# Mutating a helical minibinder against a response regulator receiver protein

The target is a response regulator receiver protein from Nitrobacteraceae, or possibly one domain of it: MPFSPPRIRILVVEDETFIRMDVVEMLIEAGFDVVEAVSADEGIRTLERDPDIRLMFTDIDMPGAMNGLKLAAAVRERWPPIRIIATSGQFKLQDGDLPPDARFFVKPCQPAQIIDAIRELTGGT

The starting design is a minibinder of 66 residues: LSAEERKIIQQLAQLQNVKGILERRLVKARASGAGDAKRIEAESEIRLAETKGFMKELTAQLAALQ

Folding the sequences together gives this model.
């Protein structure tokens, strides 16, 4: 019984420090392996160097040239196996705003909802 | 409460949750005989100190607004 399967590795993309800390610690405590990015650009660089990432959790409210919607589209194009969860406190999405296989949550989200969604999206891998 | 004060209070609540998670993780790591327990303890201590530093700064900011 010394053998365990590897933890699911999740990329968290969030520019607000305290929100990112809260999400990261919640996911570590739920048993995931977590990698952080403070911006969409850092998220892309992280994905380019870490092939073990299985899911991206991103806030789409991020400011800047590449927002979370553009990030989600880029990730779906360049890394199709990666599952995507997007969150926002300020937006309603229109059809086609996210990749069709992405999940979307309006803040505030309960930790259990997020954890269940990650397990559903990654449970076949 | 002003919008700024409400934001700080929310941020403090987020950090209180982080602090609680890290404190529980530290207790578990210090009691554990697992091979990675010392690494987890050291990492958690660094993150806890950072969390407490942010909480201290936010508390001071809130007091200055009131």
């Amino acid at each position: 019984m010394p053998f365990s399967p590897p933890r699911i590795r999740i990329l968290v993309v969030e520019d607000e420090t305290f929100i990112r800390m809260d999400v990261v610690e919640m996911l570590i405590e739920a048993g995931f392996d977590v990698v952080e990015a403070v911006s969409a650009d850092e998220g892309i660089r992280t994905l380019e160097r870490d092939p073990d990432i299985r899911l991206m959790f991103t806030d789409i409210d991020m400011p800047g040239a590449m927002n979370g919607l553009k990030l989600a589209a880029a990730v779906r194009e360049r890394w199709p196996p990666i599952r995507i969860i997007a969150t926002s406190g300020q937006f309603k999405l229109q059809d086609g705003d996210l990749p069709p296989d992405a999940r979307f949550f309006v803040k505030p989200c309960q930790p259990a909802q997020i954890i269940d969604a990650i397990r559903e999206l990654t449970g076949g891998t | 409460l002003s919008a700024e004060e409400r934001k700080i209070i929310q941020q403090l609540a987020q950090l209180q949750n982080v602090k609680g998670i890290l404190e529980r993780r530290l207790v578990k790591a210090r009691a554990s005989g697992a091979g990675d327990a010392k690494r987890i303890e050291a990492e958690s201590e660094i993150r806890l100190a950072e969390t407490k530093g942010f909480m201290k700064e936010l508390t001071a900011q809130l007091a200055a607004l009131q």

The site lies mainly along a target helix, with hydrophobic F18, I19 and M21 toward one end, followed by acidic D22, E25 and E29, interspersed with M26 and I28. From the binder's first helix, Q11, Q14, L15 and V18 cover the hydrophobic end, while I21 and R25 face the acidic stretch. Its second helix adds F54 and L58 against target F18, and R47 against target E25.

All structures and effects on binding described here come from computation rather than experiment. Each mutant is made from, and compared with, the working design, meaning the best design so far. Residues belong to the binder unless labelled as the target's.

## R47K

Replacing R47 with lysine is predicted to be tolerated, with no real gain or loss. The arginine reaches from the second helix to form a salt bridge with target E25, and lysine keeps that bridge while resting against the same glutamate. Either positive side chain seems able to do this job. The working design retains R47.

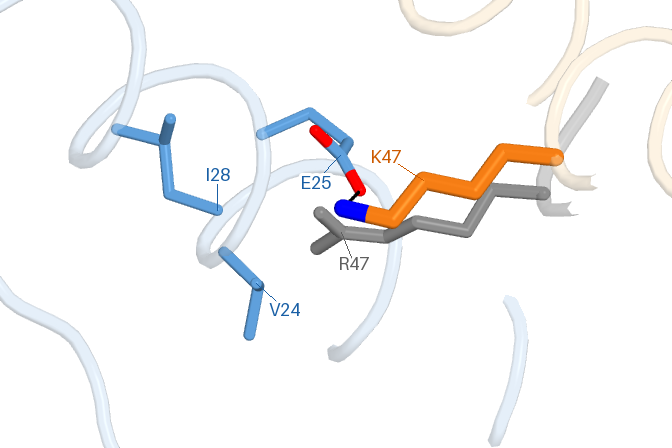
R47K beside target V24, E25 and I28, with the old side chain in gray, the new one in orange and target residues in blue. Each close-up shows one of several predicted models, with close polar atoms joined by dashes; a bond that most other predictions lack is treated as absent in the text.

## Q11D

Q11D is predicted to boost binding. Glutamine and aspartate both lie against target F18, so the new contacts appear elsewhere on the first helix: K7 gains a salt bridge to target E16, in a loop, and R25 gains a hydrogen bond to the backbone of target E25. The shorter side chain may let the helix settle more favorably along the site. D11 is carried forward.

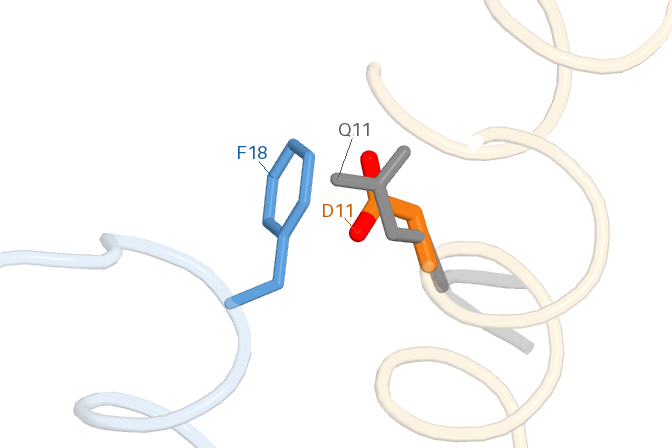
Q11D next to target F18.

## A29V

The A29V mutant comes out far behind in the prediction. Neither alanine nor valine makes a lasting contact with the target, yet the binder shifts, and R25 loses both its hydrogen bond to the backbone of target E25 and its salt bridge to target E29. Valine is bulkier and less suited to a helix than alanine, and it may disturb the placement of R25 one turn away. A29 stays.

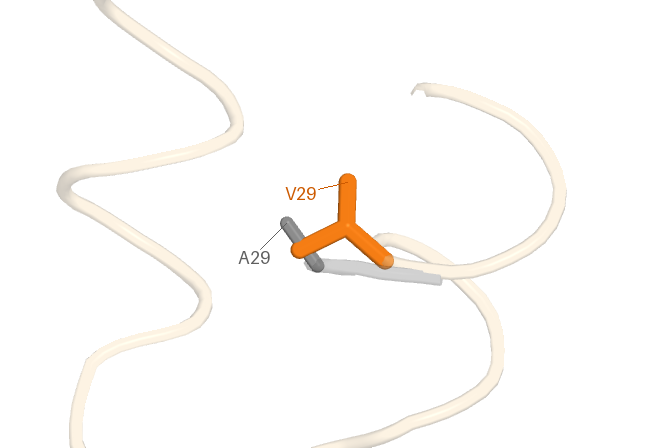
A29V, with no target residue near enough to be drawn.

## L22Q

With L22Q, predicted binding is reduced. Leucine sits against target E25, and glutamine keeps that contact and adds a hydrogen bond to it. Elsewhere, V18 trades target M21 for target E25, and R47 gains contact with target I28 and a salt bridge to target E36. However, K7 loses its bridge to target E16, and Q14 parts from target I19. The new interactions apparently do not repay the losses around the hydrophobic end, and L22 is kept.

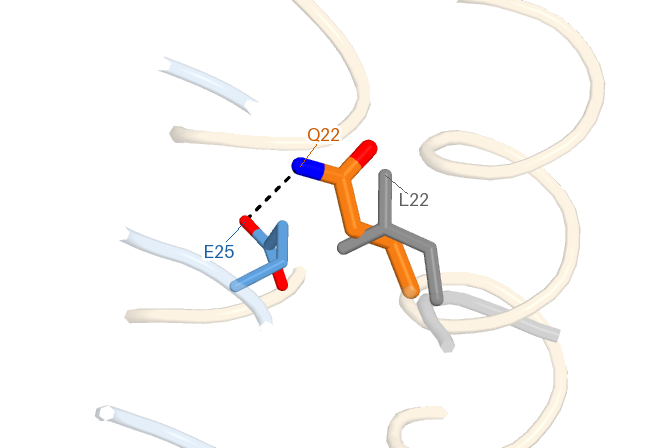
L22Q alongside target E25.

## R25H

R25H is predicted to be severely damaging. Arginine here forms salt bridges with target E25 and E29, hydrogen bonds to the backbone of target E25 and leans on target I28. With histidine, the binder cannot be placed reliably on the target. Histidine is shorter and mostly uncharged at neutral pH, so it probably lacks both the reach and the charge for this role. R25 remains.

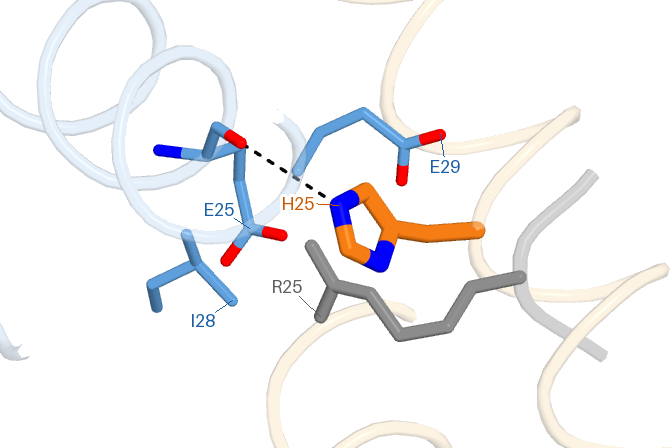
R25H with target E25, I28 and E29.

## N17R

Predicted binding is essentially unchanged by N17R. The asparagine's hydrogen bond to target D22 becomes a salt bridge from arginine. A charge pair need not outperform a neutral hydrogen bond, and here the cost of ordering a long side chain and displacing water may cancel the attraction. The working design keeps N17.

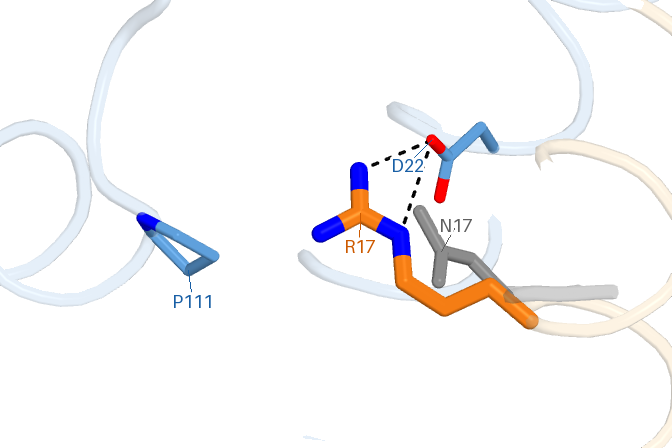
N17R near target D22 and P111.

## R25G

Glycine at position 25 is predicted to diminish binding sharply. R25G removes the side chain that engages target E25, I28 and E29, and no dependable model of the complex emerges. The lost salt bridges are a likely cause, perhaps compounded by glycine's tendency to loosen a helix. The mutation is dropped.

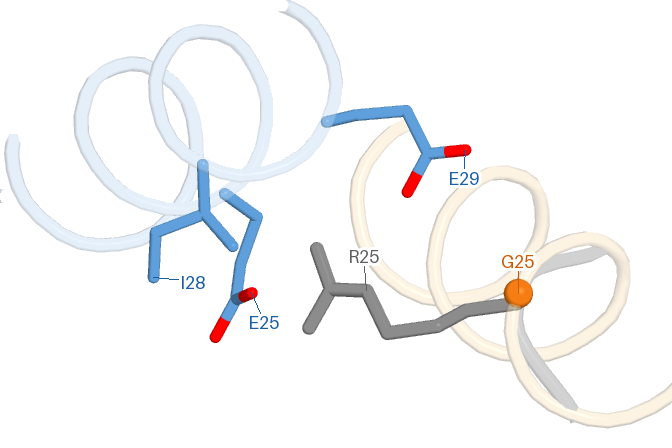
R25G laid onto the earlier design's pose, with target E25, I28 and E29.

## D11I

D11I falls far behind the working design in the prediction. Isoleucine touches target F18 just as aspartate does, but K7 loses its salt bridge to target E16, and Q14 loses contact with target F18 and I19. Although a hydrophobic residue looks a natural partner for an aromatic ring, this branched one may hold neighboring binder residues away from the target. D11 stays in place.

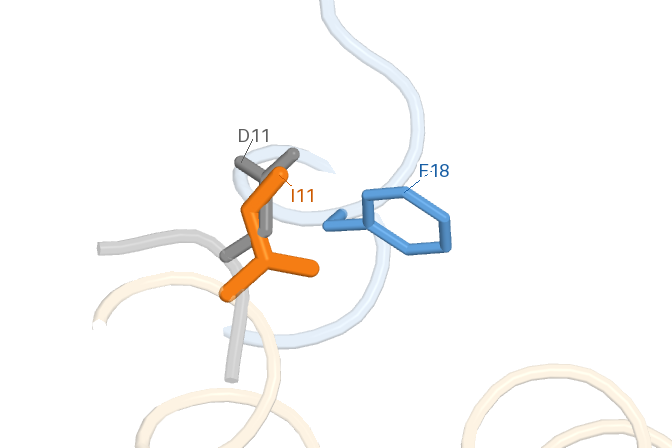
D11I beside target F18.

## I21Y

For I21Y, predicted binding is greatly reduced. Isoleucine lies along the acidic stretch around target E25 and E29, whereas the tyrosine mutant has no trustworthy bound arrangement from which to read contacts. One possibility is that a broad, rigid ring cannot adapt to the space between the helices. The mutant is set aside.

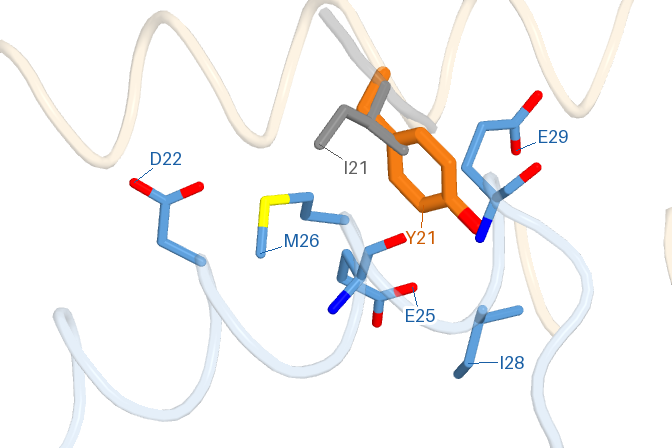
I21Y laid onto the earlier design's pose, with target D22, E25, M26, I28 and E29.

## D11E

The conservative mutation D11E is predicted to diminish binding. Glutamate preserves the charge and the contact with target F18, and V18 even gains a contact with target E25, so the contacts do not explain the decline. Since aspartate comes out ahead of glutamine, isoleucine and glutamate, its compact shape may matter more than charge alone. D11 is retained.

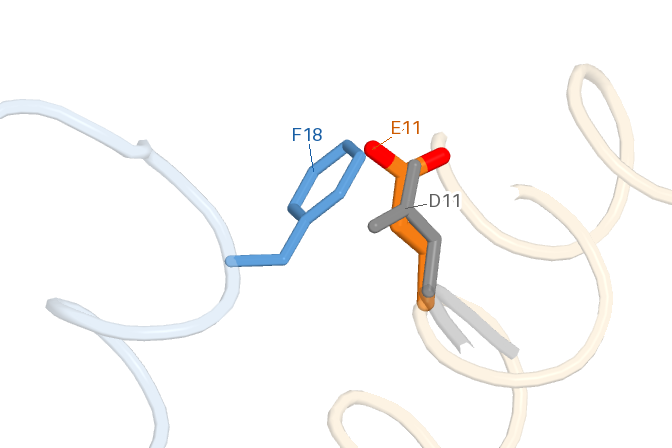
D11E next to target F18.

## Q14R

Q14R is predicted to be advantageous. Glutamine touches target F18, I19 and D22, and arginine keeps I19 and D22 while letting go of F18. Farther along, V18 gains contact with target E25, and R25 gives up its hydrogen bond to that residue's backbone. Arginine's long stem may suit target I19 while its charge complements the acidic surface, although no salt bridge to target D22 is modelled. R14 joins D11 in the working design.

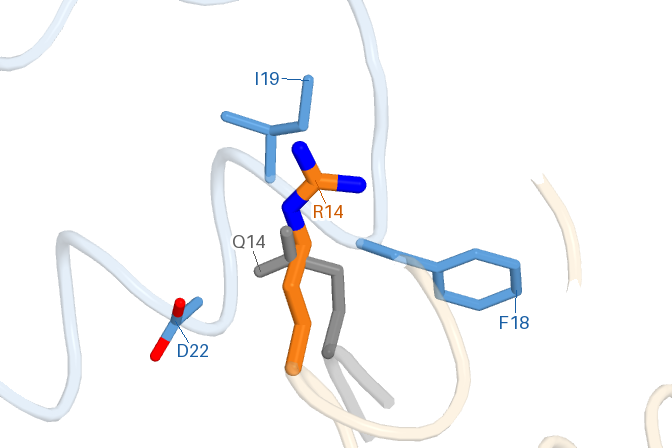
Q14R among target F18, I19 and D22.

## L22E

The prediction for L22E is a steep loss of binding. In the working design, leucine only grazes target E25. Glutamate presses against it, bringing like charges close together, and their repulsion is the likely penalty. This would also fit the milder setback with glutamine, which is similar in shape but neutral. L22 stays.

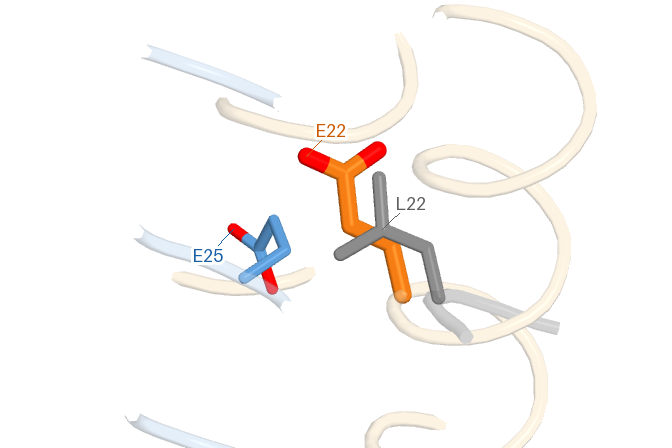
L22E beside target E25.

## F54I

F54I is predicted to be strongly damaging. From the second helix, phenylalanine spans target F18 and M21, while isoleucine reaches only target F18. Hydrophobic character alone seems insufficient here, and the ring's size and flat face are probably what allow it to cover the patch. The working design keeps F54.

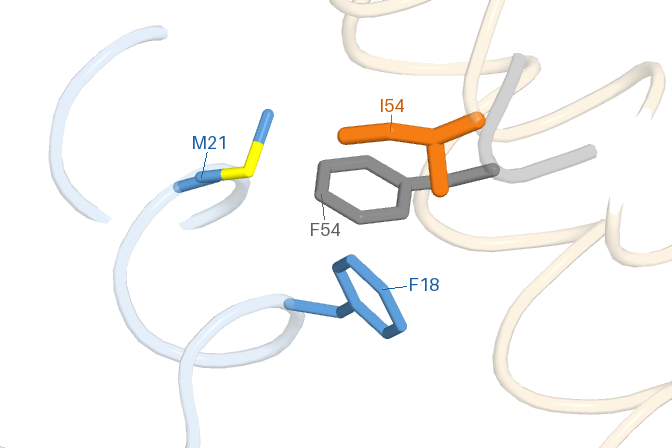
F54I with target F18 and M21.

## R25W

The R25W mutant trails by a wide margin in the prediction. Arginine pairs with target E25 and E29, and with tryptophan the binder's position on the target becomes uncertain. Tryptophan is large but neutral, which suggests, together with histidine and glycine, that bulk cannot replace a positive charge on a long, flexible arm. R25 is kept.

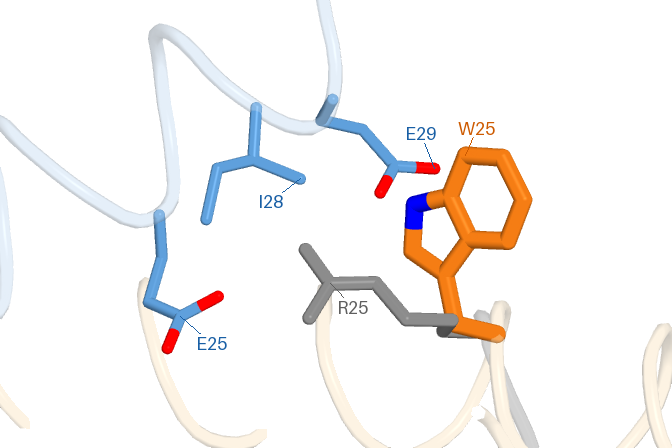
R25W laid onto the earlier design's pose, with target E25, I28 and E29.

## L22F

Predicted binding drops heavily with L22F. Leucine's glancing contact with target E25 gives way to an equally faint one between phenylalanine and target E36. The binder moves, N17 loses its hydrogen bond to target D22, and V18 separates from target E25. The ring may be too bulky for the original arrangement, so with glutamine and glutamate also disfavored, this position appears to prefer a medium-sized nonpolar residue. L22 remains.

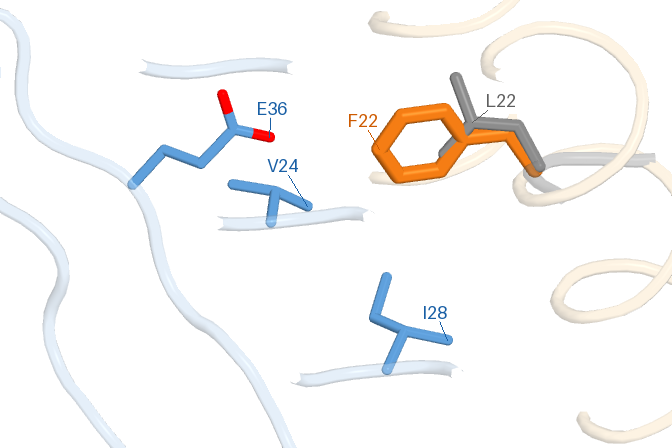
L22F with the old binder laid onto the new pose, near target V24, I28 and E36.

## I21R

I21R comes out ahead in the prediction. Isoleucine rests against target E25 and E29, and arginine preserves these contacts, reaches target M26 and forms a salt bridge with target E29. Nearby, R24 gains a bridge to target E29 as R25 loses its own, and N17 loses its hydrogen bond to target D22. Unlike tyrosine, arginine can plausibly bend along this surface, providing nonpolar contact with its stem and a complementary charge at its tip. R21 is carried forward with D11 and R14.

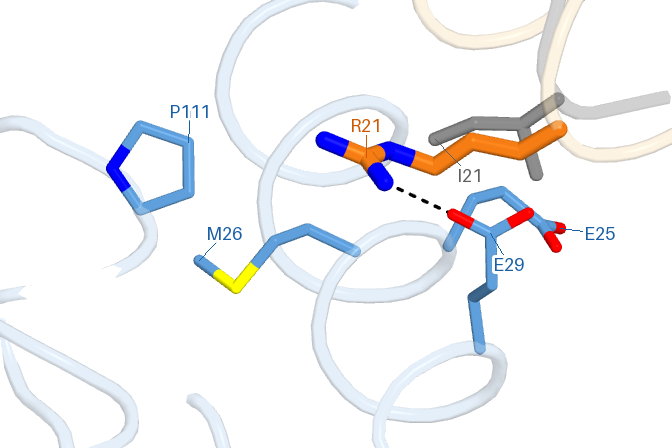
I21R with target E25, M26, E29 and P111.

## R25P

R25P is predicted to be highly damaging. At this stage, arginine bridges to target E25 and touches target I28, whereas proline has no persistent contact with the target. Proline also lacks the backbone amide hydrogen needed within a helix, so it may distort the segment carrying R21 and R24. The mutation is not adopted.

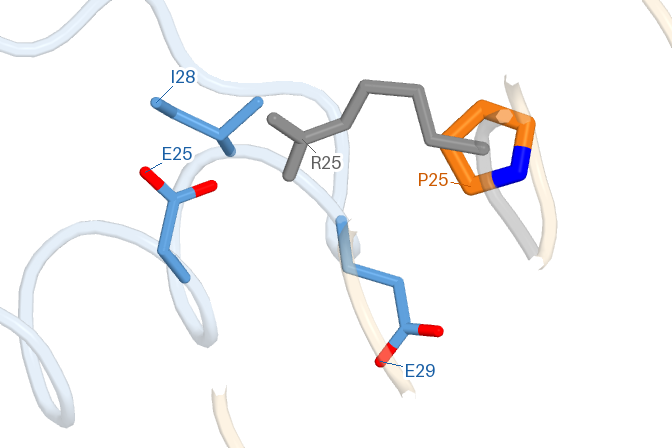
R25P near target E25, I28 and E29.

## The resulting design

The best design overall is Q11D/Q14R/I21R: LSAEERKIIQDLARLQNVKGRLERRLVKARASGAGDAKRIEAESEIRLAETKGFMKELTAQLAALQ

Its predicted binding is greatly improved over the starting design, and its interface is modelled with confidence.

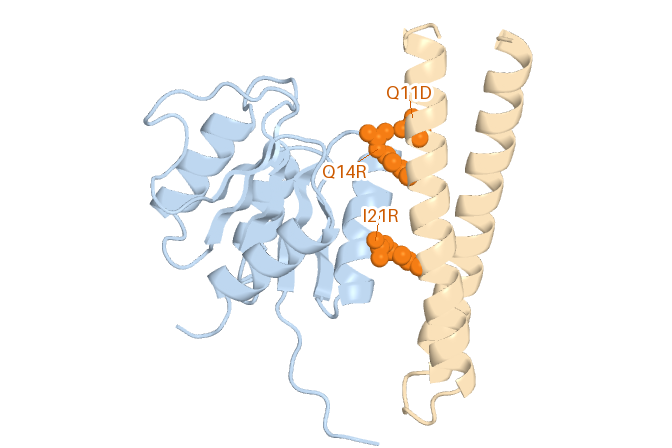
The whole final complex, with the target in pale blue, the binder in pale orange and the side chains changed by Q11D/Q14R/I21R as orange spheres.

## What this target wants from a binder

At the hydrophobic end, the predictions favor covering target F18 and M21 with nonpolar side chains, supplied here by L15, V18, F54 and L58. Of these, only position 54 is varied, and it strongly prefers phenylalanine to isoleucine. At the edge of this patch, short aspartate is the best residue tried at position 11, where it accompanies a salt bridge from K7 to target E16.

Along the acidic stretch, the predictions favor long, positive side chains. R14 lies over target I19 and D22, R21 and R24 pair with target E29, and R25 and R47 pair with target E25. Position 25 accepts none of the replacements tried, whereas lysine serves equally well at 47. Extra positive charge does not help everywhere, as arginine at 17 shows.

The predictions argue against an acid beside target E25, against glutamine in place of L22, and against the aromatic rings tried at 21, 22 and 25. They also disfavor glycine or proline at 25 and valine at 29, so even a position off the interface deserves care when it shares a helix with the residues that make contact.